# Changing a nanobody against the YopE regulator

A phenylalanine, set among β-strands with a histidine and a leucine nearby, was the landmark of this site on the YopE regulator of Yersinia enterocolitica serotype O:8 / biotype 1B. The binder was a nanobody (VHH). All structures here were predicted, and every verdict on binding was computed from them rather than measured.

Target sequence: MYSFEQAITQLFQQLSLSIPDTIEPVIGVKVGEFACHITEHPVGQILMFTLPSLDNNNEKETLLSHNIFSQDILKPILSWDEVGGHPVLWNRQPLNNLDNNSLYTQLEMLVQGAERLQTSSLISPPRSFS

Starting nanobody: DVQLVESGGGLVQPGGSLRLSCAASGFTINLYVMSWFRQAPGKEREFIGAILSPFDITYYAVSEKGRFTISRDNSKNTLYLQMNSLRPEDTAVYYCAAWSLHDVDLGSVRGNYWGQGTLVTVSS

This is the structural model for those sequences.
Amino acid sequence: MYSFEQAITQLFQQLSLSIPDTIEPVIGVKVGEFACHITEHPVGQILMFTLPSLDNNNEKETLLSHNIFSQDILKPILSWDEVGGHPVLWNRQPLNNLDNNSLYTQLEMLVQGAERLQTSSLISPPRSFS
Amino acid sequence: DVQLVESGGGLVQPGGSLRLSCAASGFTINLYVMSWFRQAPGKEREFIGAILSPFDITYYAVSEKGRFTISRDNSKNTLYLQMNSLRPEDTAVYYCAAWSLHDVDLGSVRGNYWGQGTLVTVSS
Repeated sequence: MYSFEQAITQLFQQLSLSIPDTIEPVIGVKVGEFACHITEHPVGQILMFTLPSLDNNNEKETLLSHNIFSQDILKPILSWDEVGGHPVLWNRQPLNNLDNNSLYTQLEMLVQGAERLQTSSLISPPRSFS
Repeated sequence: DVQLVESGGGLVQPGGSLRLSCAASGFTINLYVMSWFRQAPGKEREFIGAILSPFDITYYAVSEKGRFTISRDNSKNTLYLQMNSLRPEDTAVYYCAAWSLHDVDLGSVRGNYWGQGTLVTVSS
């Protein structure tokens, strides 16, 4: 896939979502309770991110451990955005080397990361897209 | 009460410059996608550009690349549009818009909140 618009169109087809008449530069997808955002930044790369609500029990060491290296190259990174005053969970990959499932996988990894930041005592519901 | 108030419009000669402002109240712009649109007489509203405020990532409509610059000042809770090399076809009412990063509309940077607009007239 070689354009952001083409990549989003294919992703929305895979998610069974209606394709908007105009693909805007920041795309929102709700996955379960998570508001996920998809954009091209920098040019030629797909950035996905969400603004997680952190558990009150999360200490700095626990949050930093989330960022340990992984064999999953799309494992999201947890960062603190000083300007926004909010944690950000994100991943990124090049646009021009994607196969048909690459964006779906990137979104799935983002949501799995967000779920892991929540309290582990809850049963995870089936995923929904909207 | 959430409000967006645009200002800085006016009459300008072709080749001139203007700086538009959009003052936000009732929310902080740093967790929003902030956008500029315009509407010329008899035309549909047209996207100009947006800023993903927490990260200073800007997006522009292809036709406007290079002439317009979007910026913000979080301390004043204000979005800006710097317009250079203005042409008569830039005559329009200019609107700012905002939507929250904590909620989504599918495939949209069209805001949950809109200003009332400021008129820019480019004429000799």

Numbering runs sequentially along each chain and follows no antibody scheme. Target residues are always marked as such, and all others belong to the nanobody.

In the starting model, that phenylalanine, target F49, met L52 and F55 of CDR2 and L101 of CDR3. CDR1 lay against target V83, G84 and H86, while V109 and R110, late in CDR3, reached target E24. This design served as the first lead.

Variant 1. Against the target, the L101→Q form was predicted to perform far worse than the current lead. The leucine in CDR3 had rested against target H37, F49 and L51, with its backbone hydrogen-bonded to that histidine. With glutamine, the nanobody could not be placed reliably. A polar amide probably suited this largely hydrophobic patch poorly, since it would have to shed water with few partners to replace it. L101 was kept.

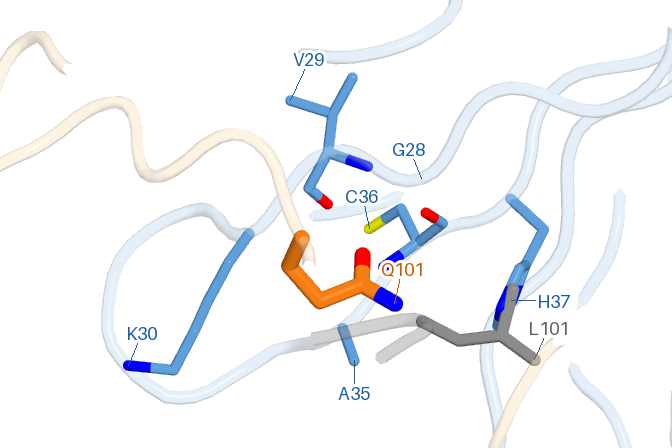
L101→Q near target A35, C36 and H37, with the old binder laid onto the new pose, the old side chain gray, the new one orange and target residues blue. These views use one predicted model apiece and draw its polar contacts as dashes; the description keeps to bonds found in a majority of the models.

Variant 2. R110→K was compared with the current lead, and its predicted binding was judged equivalent. The CDR3 arginine had formed a salt bridge with target E24, whereas lysine kept the charge but only grazed the glutamate. The bridge may have been worth little, as is common for ion pairs exposed to water, or small shifts elsewhere may have offset its loss. The change was not adopted.

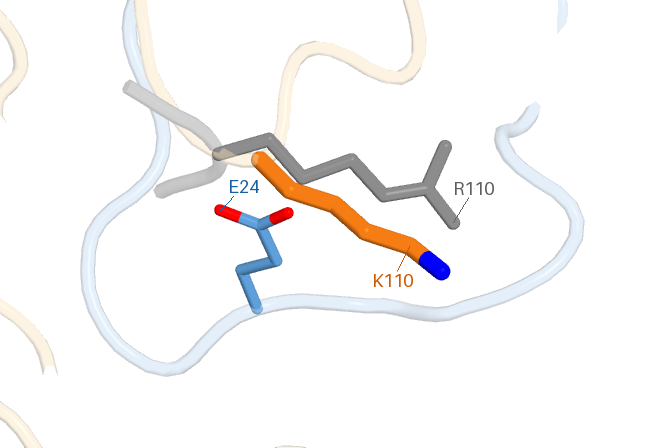
R110→K beside target E24.

Variant 3. V109→N, compared with the current lead, was predicted to enhance affinity for the target. The valine in CDR3 had touched target E24 and V26 and made a backbone hydrogen bond to the glutamate. Asparagine retained only a faint contact with target E24, so the contacts did not explain the gain. This variant became the current lead.

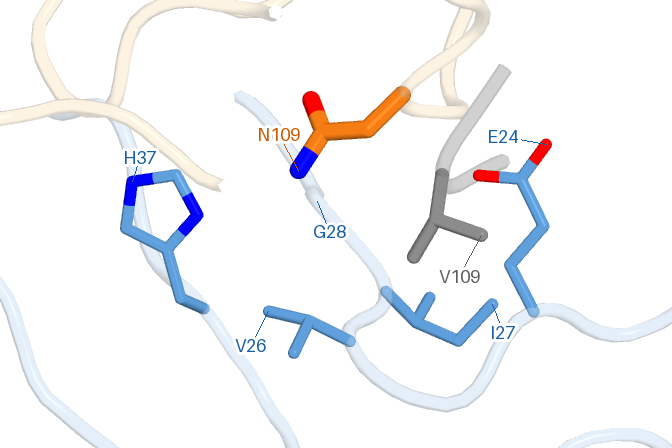
V109→N near target E24, V26 and I27, with the old binder laid onto the new pose.

Variant 4. F55→K + D103→V gave a probable impairment, and a large one, in the prediction. F55 in CDR2 had nestled against target F49, D81 and V88, while D103 in CDR3 had hardly reached target A35. No dependable binding arrangement emerged for the pair. Putting a charge in place of a well-packed aromatic ring seemed the likelier cause, but neither change was tested alone. Both were dropped.

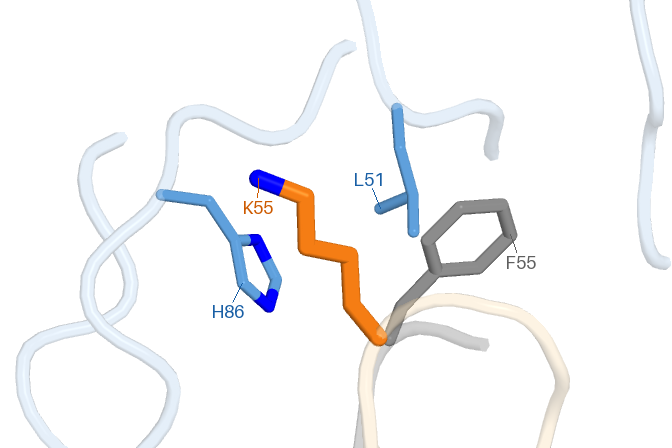
F55→K near target L51 and H86, with the old binder superimposed on the new pose.

Variant 5. The H102→R + N109→R form was predicted to perform worse against the target than the current lead. Both positions lay in CDR3. H102 had leaned on target L51 and H86, and arginine replaced that packing with a hydrogen bond to target H86. R109 found no lasting partner. In CDR2, S53 and P54 gained contact with target D81 as F55 lost it. The decline could not be assigned to either change, and the lead stood.

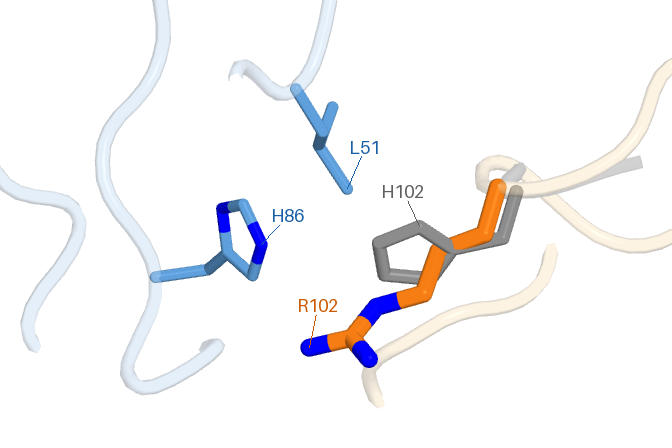
H102→R beside target L51 and H86.

Variant 6. W99→P was assessed against the current lead, and its modelled binding was judged about the same. In the lead, this CDR3 tryptophan now only brushed target E24. Proline lightly touched target V26, G28 and H37, and the nanobody sat in a different pose. The large ring was perhaps contributing little, although the altered pose made that inference uncertain. The lead was unchanged.

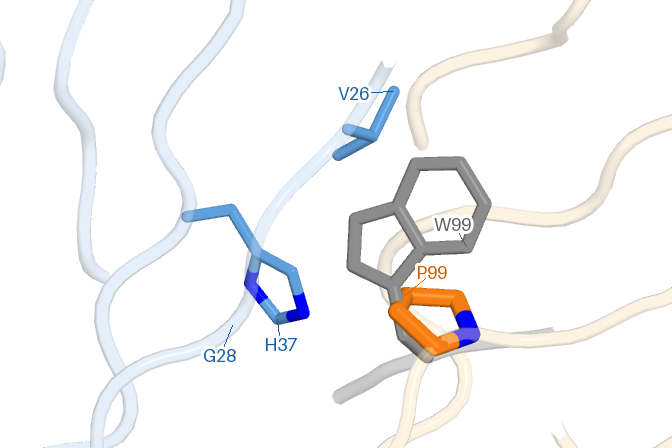
W99→P near target V26, G28 and H37, with the old binder laid onto the new pose.

Variant 7. W99→R + H102→R was predicted to raise affinity relative to the current lead. Where tryptophan had made only a glancing contact, R99 hydrogen-bonded to the backbone of target V26 and to target H37. Arginine's long reach and hydrogen-bond donors suit a strand with accessible backbone oxygens. R102 lay against target H86, without the histidine's contact with target L51. The new bonds offered a plausible reason for the gain, but neither CDR3 change was isolated. Both joined N109 in the lead.

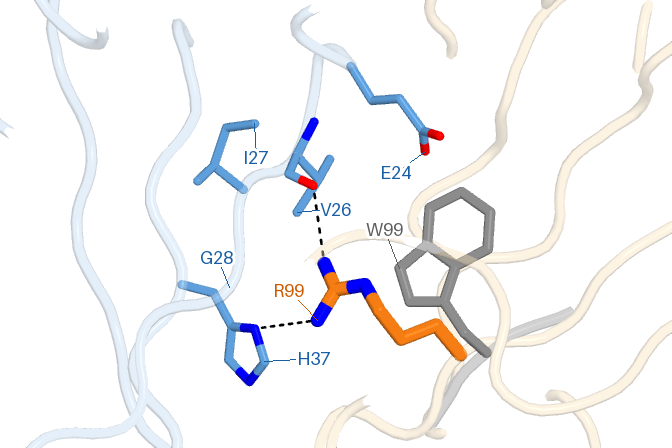
W99→R among target E24, V26, G28 and H37.

Variant 8. L106→T + N109→R came out of the prediction as a probable wash. L106 in CDR3 had only skimmed target G28, A35 and H37. The smaller, polar threonine touched and hydrogen-bonded to target S130, while position 109 had no stable contact before or after. Target S130 ended the chain, and a bond to a potentially mobile terminus may have added little. Neither change was carried forward.

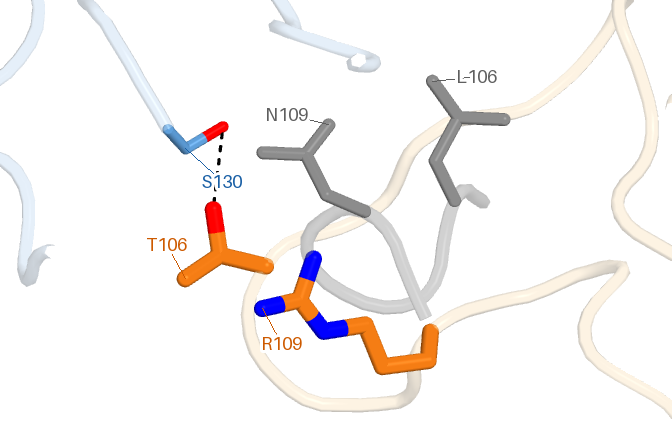
L106→T + N109→R with target S130, the old binder overlaid on the new pose.

Variant 9. Against the target, the L31→T form was expected to perform slightly worse than the current lead. The CDR1 leucine had covered target G84 and H86, whereas threonine scarcely reached the glycine. The shorter side chain probably left that surface less well filled. N30 also lost its hydrogen bond to the backbone of target V83, although R99 and V104 gained some packing. L31 stayed.

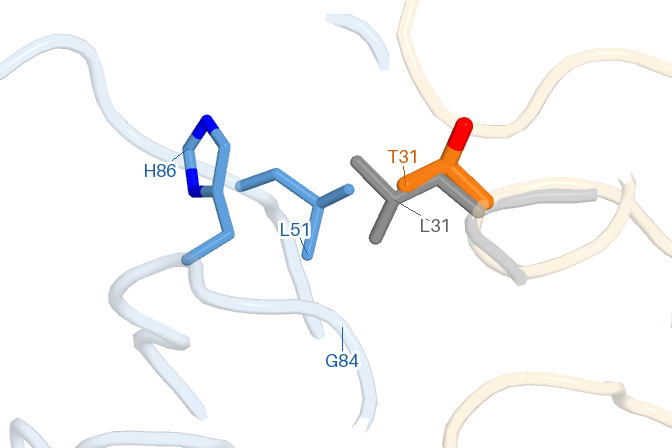
L31→T beside target L51, G84 and H86.

Variant 10. N30→M was weighed against the current lead, and its computed binding was judged equivalent. The CDR1 asparagine had hydrogen-bonded to the backbone of target V83 and touched target G84. Methionine instead rested against target V83, and CDR3 picked up contacts with target V29, K30 and E33. These gains may have roughly repaid the lost bond. The lead retained N30.

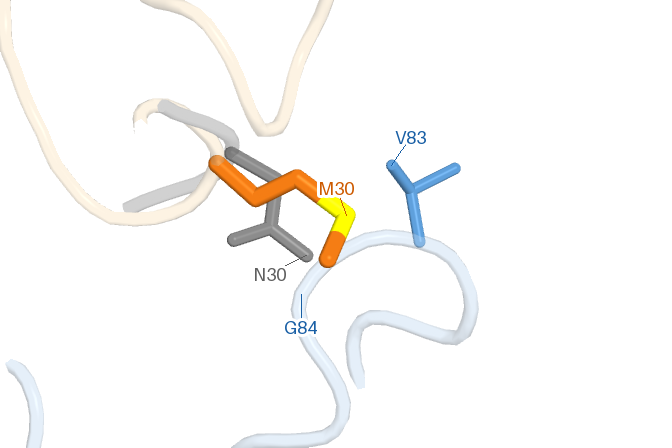
N30→M beside target V83 and G84.

Variant 11. P54→I, compared with the current lead, was predicted to enhance affinity. The CDR2 proline had sat almost out of reach of target D81 and V83, while isoleucine fitted against target D81 and V88. Around it, F55 reached target W90, framework N74 met target V83, and N30 moved its hydrogen bond from the backbone of target V83 to target D81. The larger hydrophobic side chain probably filled spare room, and removing proline's ring may have let the loop settle. I54 entered the lead.

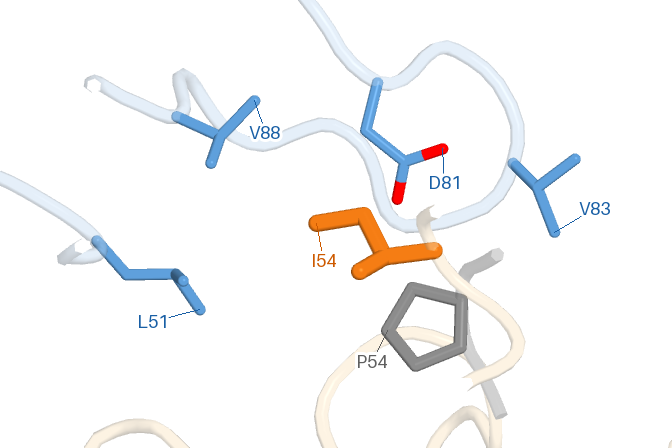
P54→I among target L51, D81, V83 and V88.

Variant 12. For D103→T, the prediction was a probable wash. The CDR3 aspartate had only grazed target A35, and threonine was similarly loose against target A35 and H37. V104 and N109 gained contacts, while R102 lost its packing against target L51 and H86. The negative charge at this peripheral position appeared to matter little, and the lead stayed as it was.

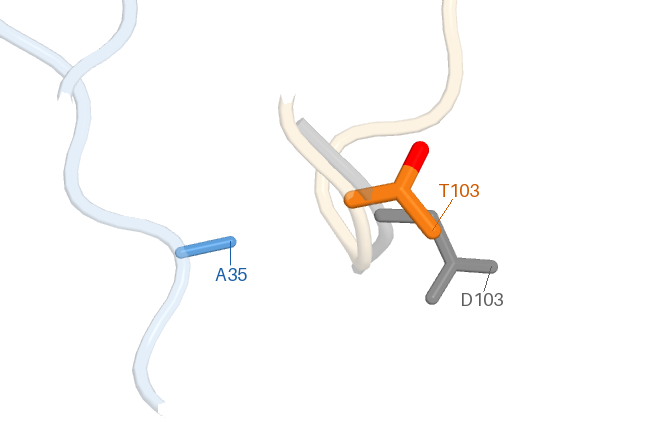
D103→T beside target A35.

Variant 13. The N30→S form was predicted to bind the target less well than the current lead. By now N30 in CDR1 hydrogen-bonded to target D81 and lay against target D81 and V83. The shorter serine bonded to the backbone of target G84 instead, while I54 lost target D81 and L31 lost target H86. A weaker hold around the aspartate may have explained the decline. That would fit the earlier tolerance of methionine, tried before N30 had made this bond. Asparagine was kept.

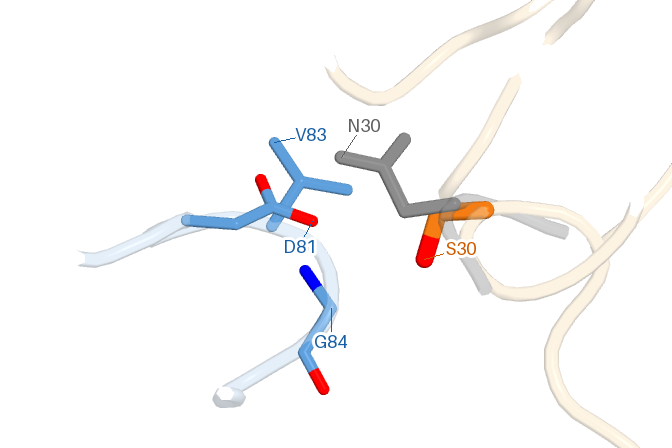
N30→S beside target D81, V83 and G84.

Variant 14. Y59→T + L101→S was set against the current lead, and its predicted binding was judged far worse. Y59 in CDR2 had spread over target P25 and V26 and hydrogen-bonded to target T39. Threonine lost the bond and most of the packing. In CDR3, S101 gave up the leucine's contacts with target H37, F49 and L51, merely brushing target A35. The pose shifted and CDR1 rearranged its contacts. The small polar residues probably could not fill the vacated space, though their separate costs were unknown. Both were discarded.

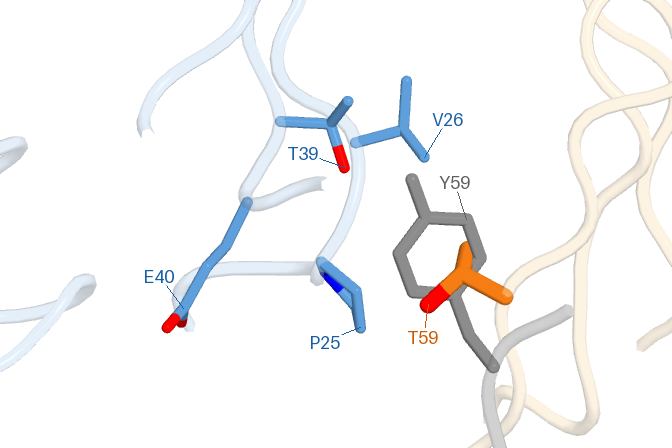
Y59→T near target P25, V26 and T39.

Variant 15. L106→S was predicted to preserve the affinity of the current lead. The CDR3 leucine had lightly touched target L17 and G28. Serine drew close to target L17 and V29 and hydrogen-bonded to the backbone of target K30, while D103 formed a salt bridge with that lysine. However, L31 and R102 both lost target H86, and R102 also lost target L51. Gains in one part of the site seemed to cancel losses in another, and the change was not adopted.

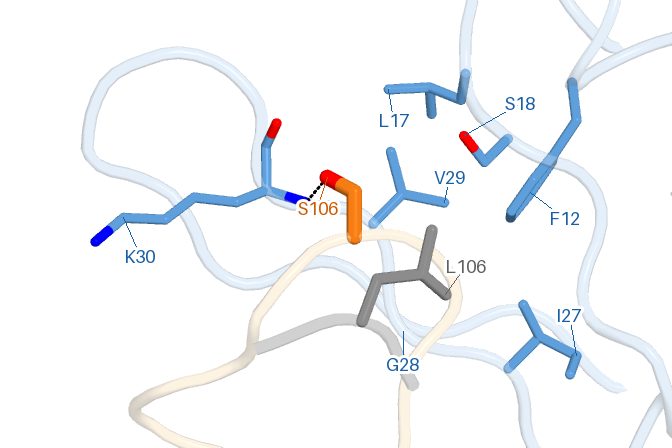
L106→S among target L17, G28, V29 and K30.

Variant 16. L52→N + L101→Y was modelled as a probable and severe impairment. L52 in CDR2 and L101 in CDR3 had both pressed against target F49, and the variant yielded no trustworthy pose. Asparagine may have been too polar for that surface and tyrosine too bulky for the leucine's place, but the effects could not be separated. Both leucines remained.

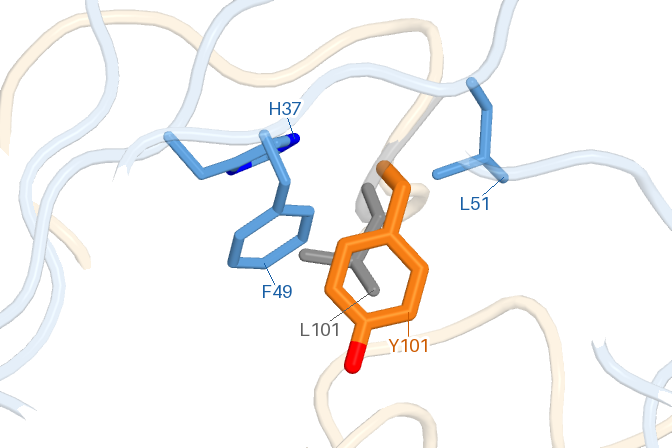
L101→Y near target H37, F49 and L51.

Variant 17. Against the target, the N30→R + L52→Q form was predicted to perform worse than the current lead. In CDR1, R30 replaced the hydrogen bond to target D81 with a salt bridge and still touched target V83. In CDR2, Q52 still met target F49. However, L31, I54 and N74 lost contact with target G84, D81 and V83, respectively. Arginine may have crowded its neighbours, or glutamine may have been a poorer partner for the aromatic ring. Neither change was kept.

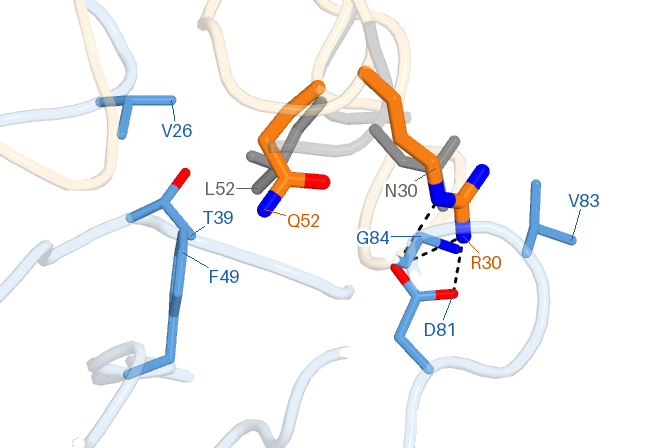
N30→R + L52→Q with target F49, D81, V83 and G84.

The best design overall was variant 11, which carried P54→I + W99→R + H102→R + V109→N. It was predicted to bind far better than the starting nanobody, and its interface was modelled with confidence.

Final nanobody: DVQLVESGGGLVQPGGSLRLSCAASGFTINLYVMSWFRQAPGKEREFIGAILSIFDITYYAVSEKGRFTISRDNSKNTLYLQMNSLRPEDTAVYYCAARSLRDVDLGSNRGNYWGQGTLVTVSS

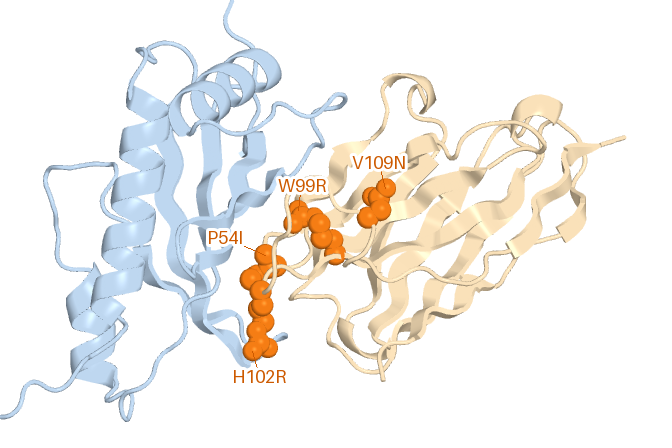
The whole final complex, with the target pale blue, the binder pale orange and the side chains that differ from the start shown as orange spheres.

Taken together, the predictions favored a hydrophobic centre over target F49, built from L52, F55 and L101. The evidence was clearest for leucine at 101: every variant that replaced it fared far worse, although only glutamine was tried alone. Beside this centre, they favored isoleucine at 54 against target D81 and V88, asparagine at 30 bonding to target D81 and, more mildly, leucine at 31 over target G84 and H86. Around target V26, the preferred design used the ring of Y59 for packing and R99 for a hydrogen bond to the target backbone, though the support for Y59, R99 and R102 came from paired changes.

Positions 103, 106 and 110 tolerated the single changes tried, and asparagine was preferred to valine at 109 for no evident structural reason. The predictions argued against putting polar or charged residues in the hydrophobic centre and against shortening well-packed side chains. They also gave no reward for a new hydrogen bond or salt bridge when it came with the loss of established packing by L31 or I54.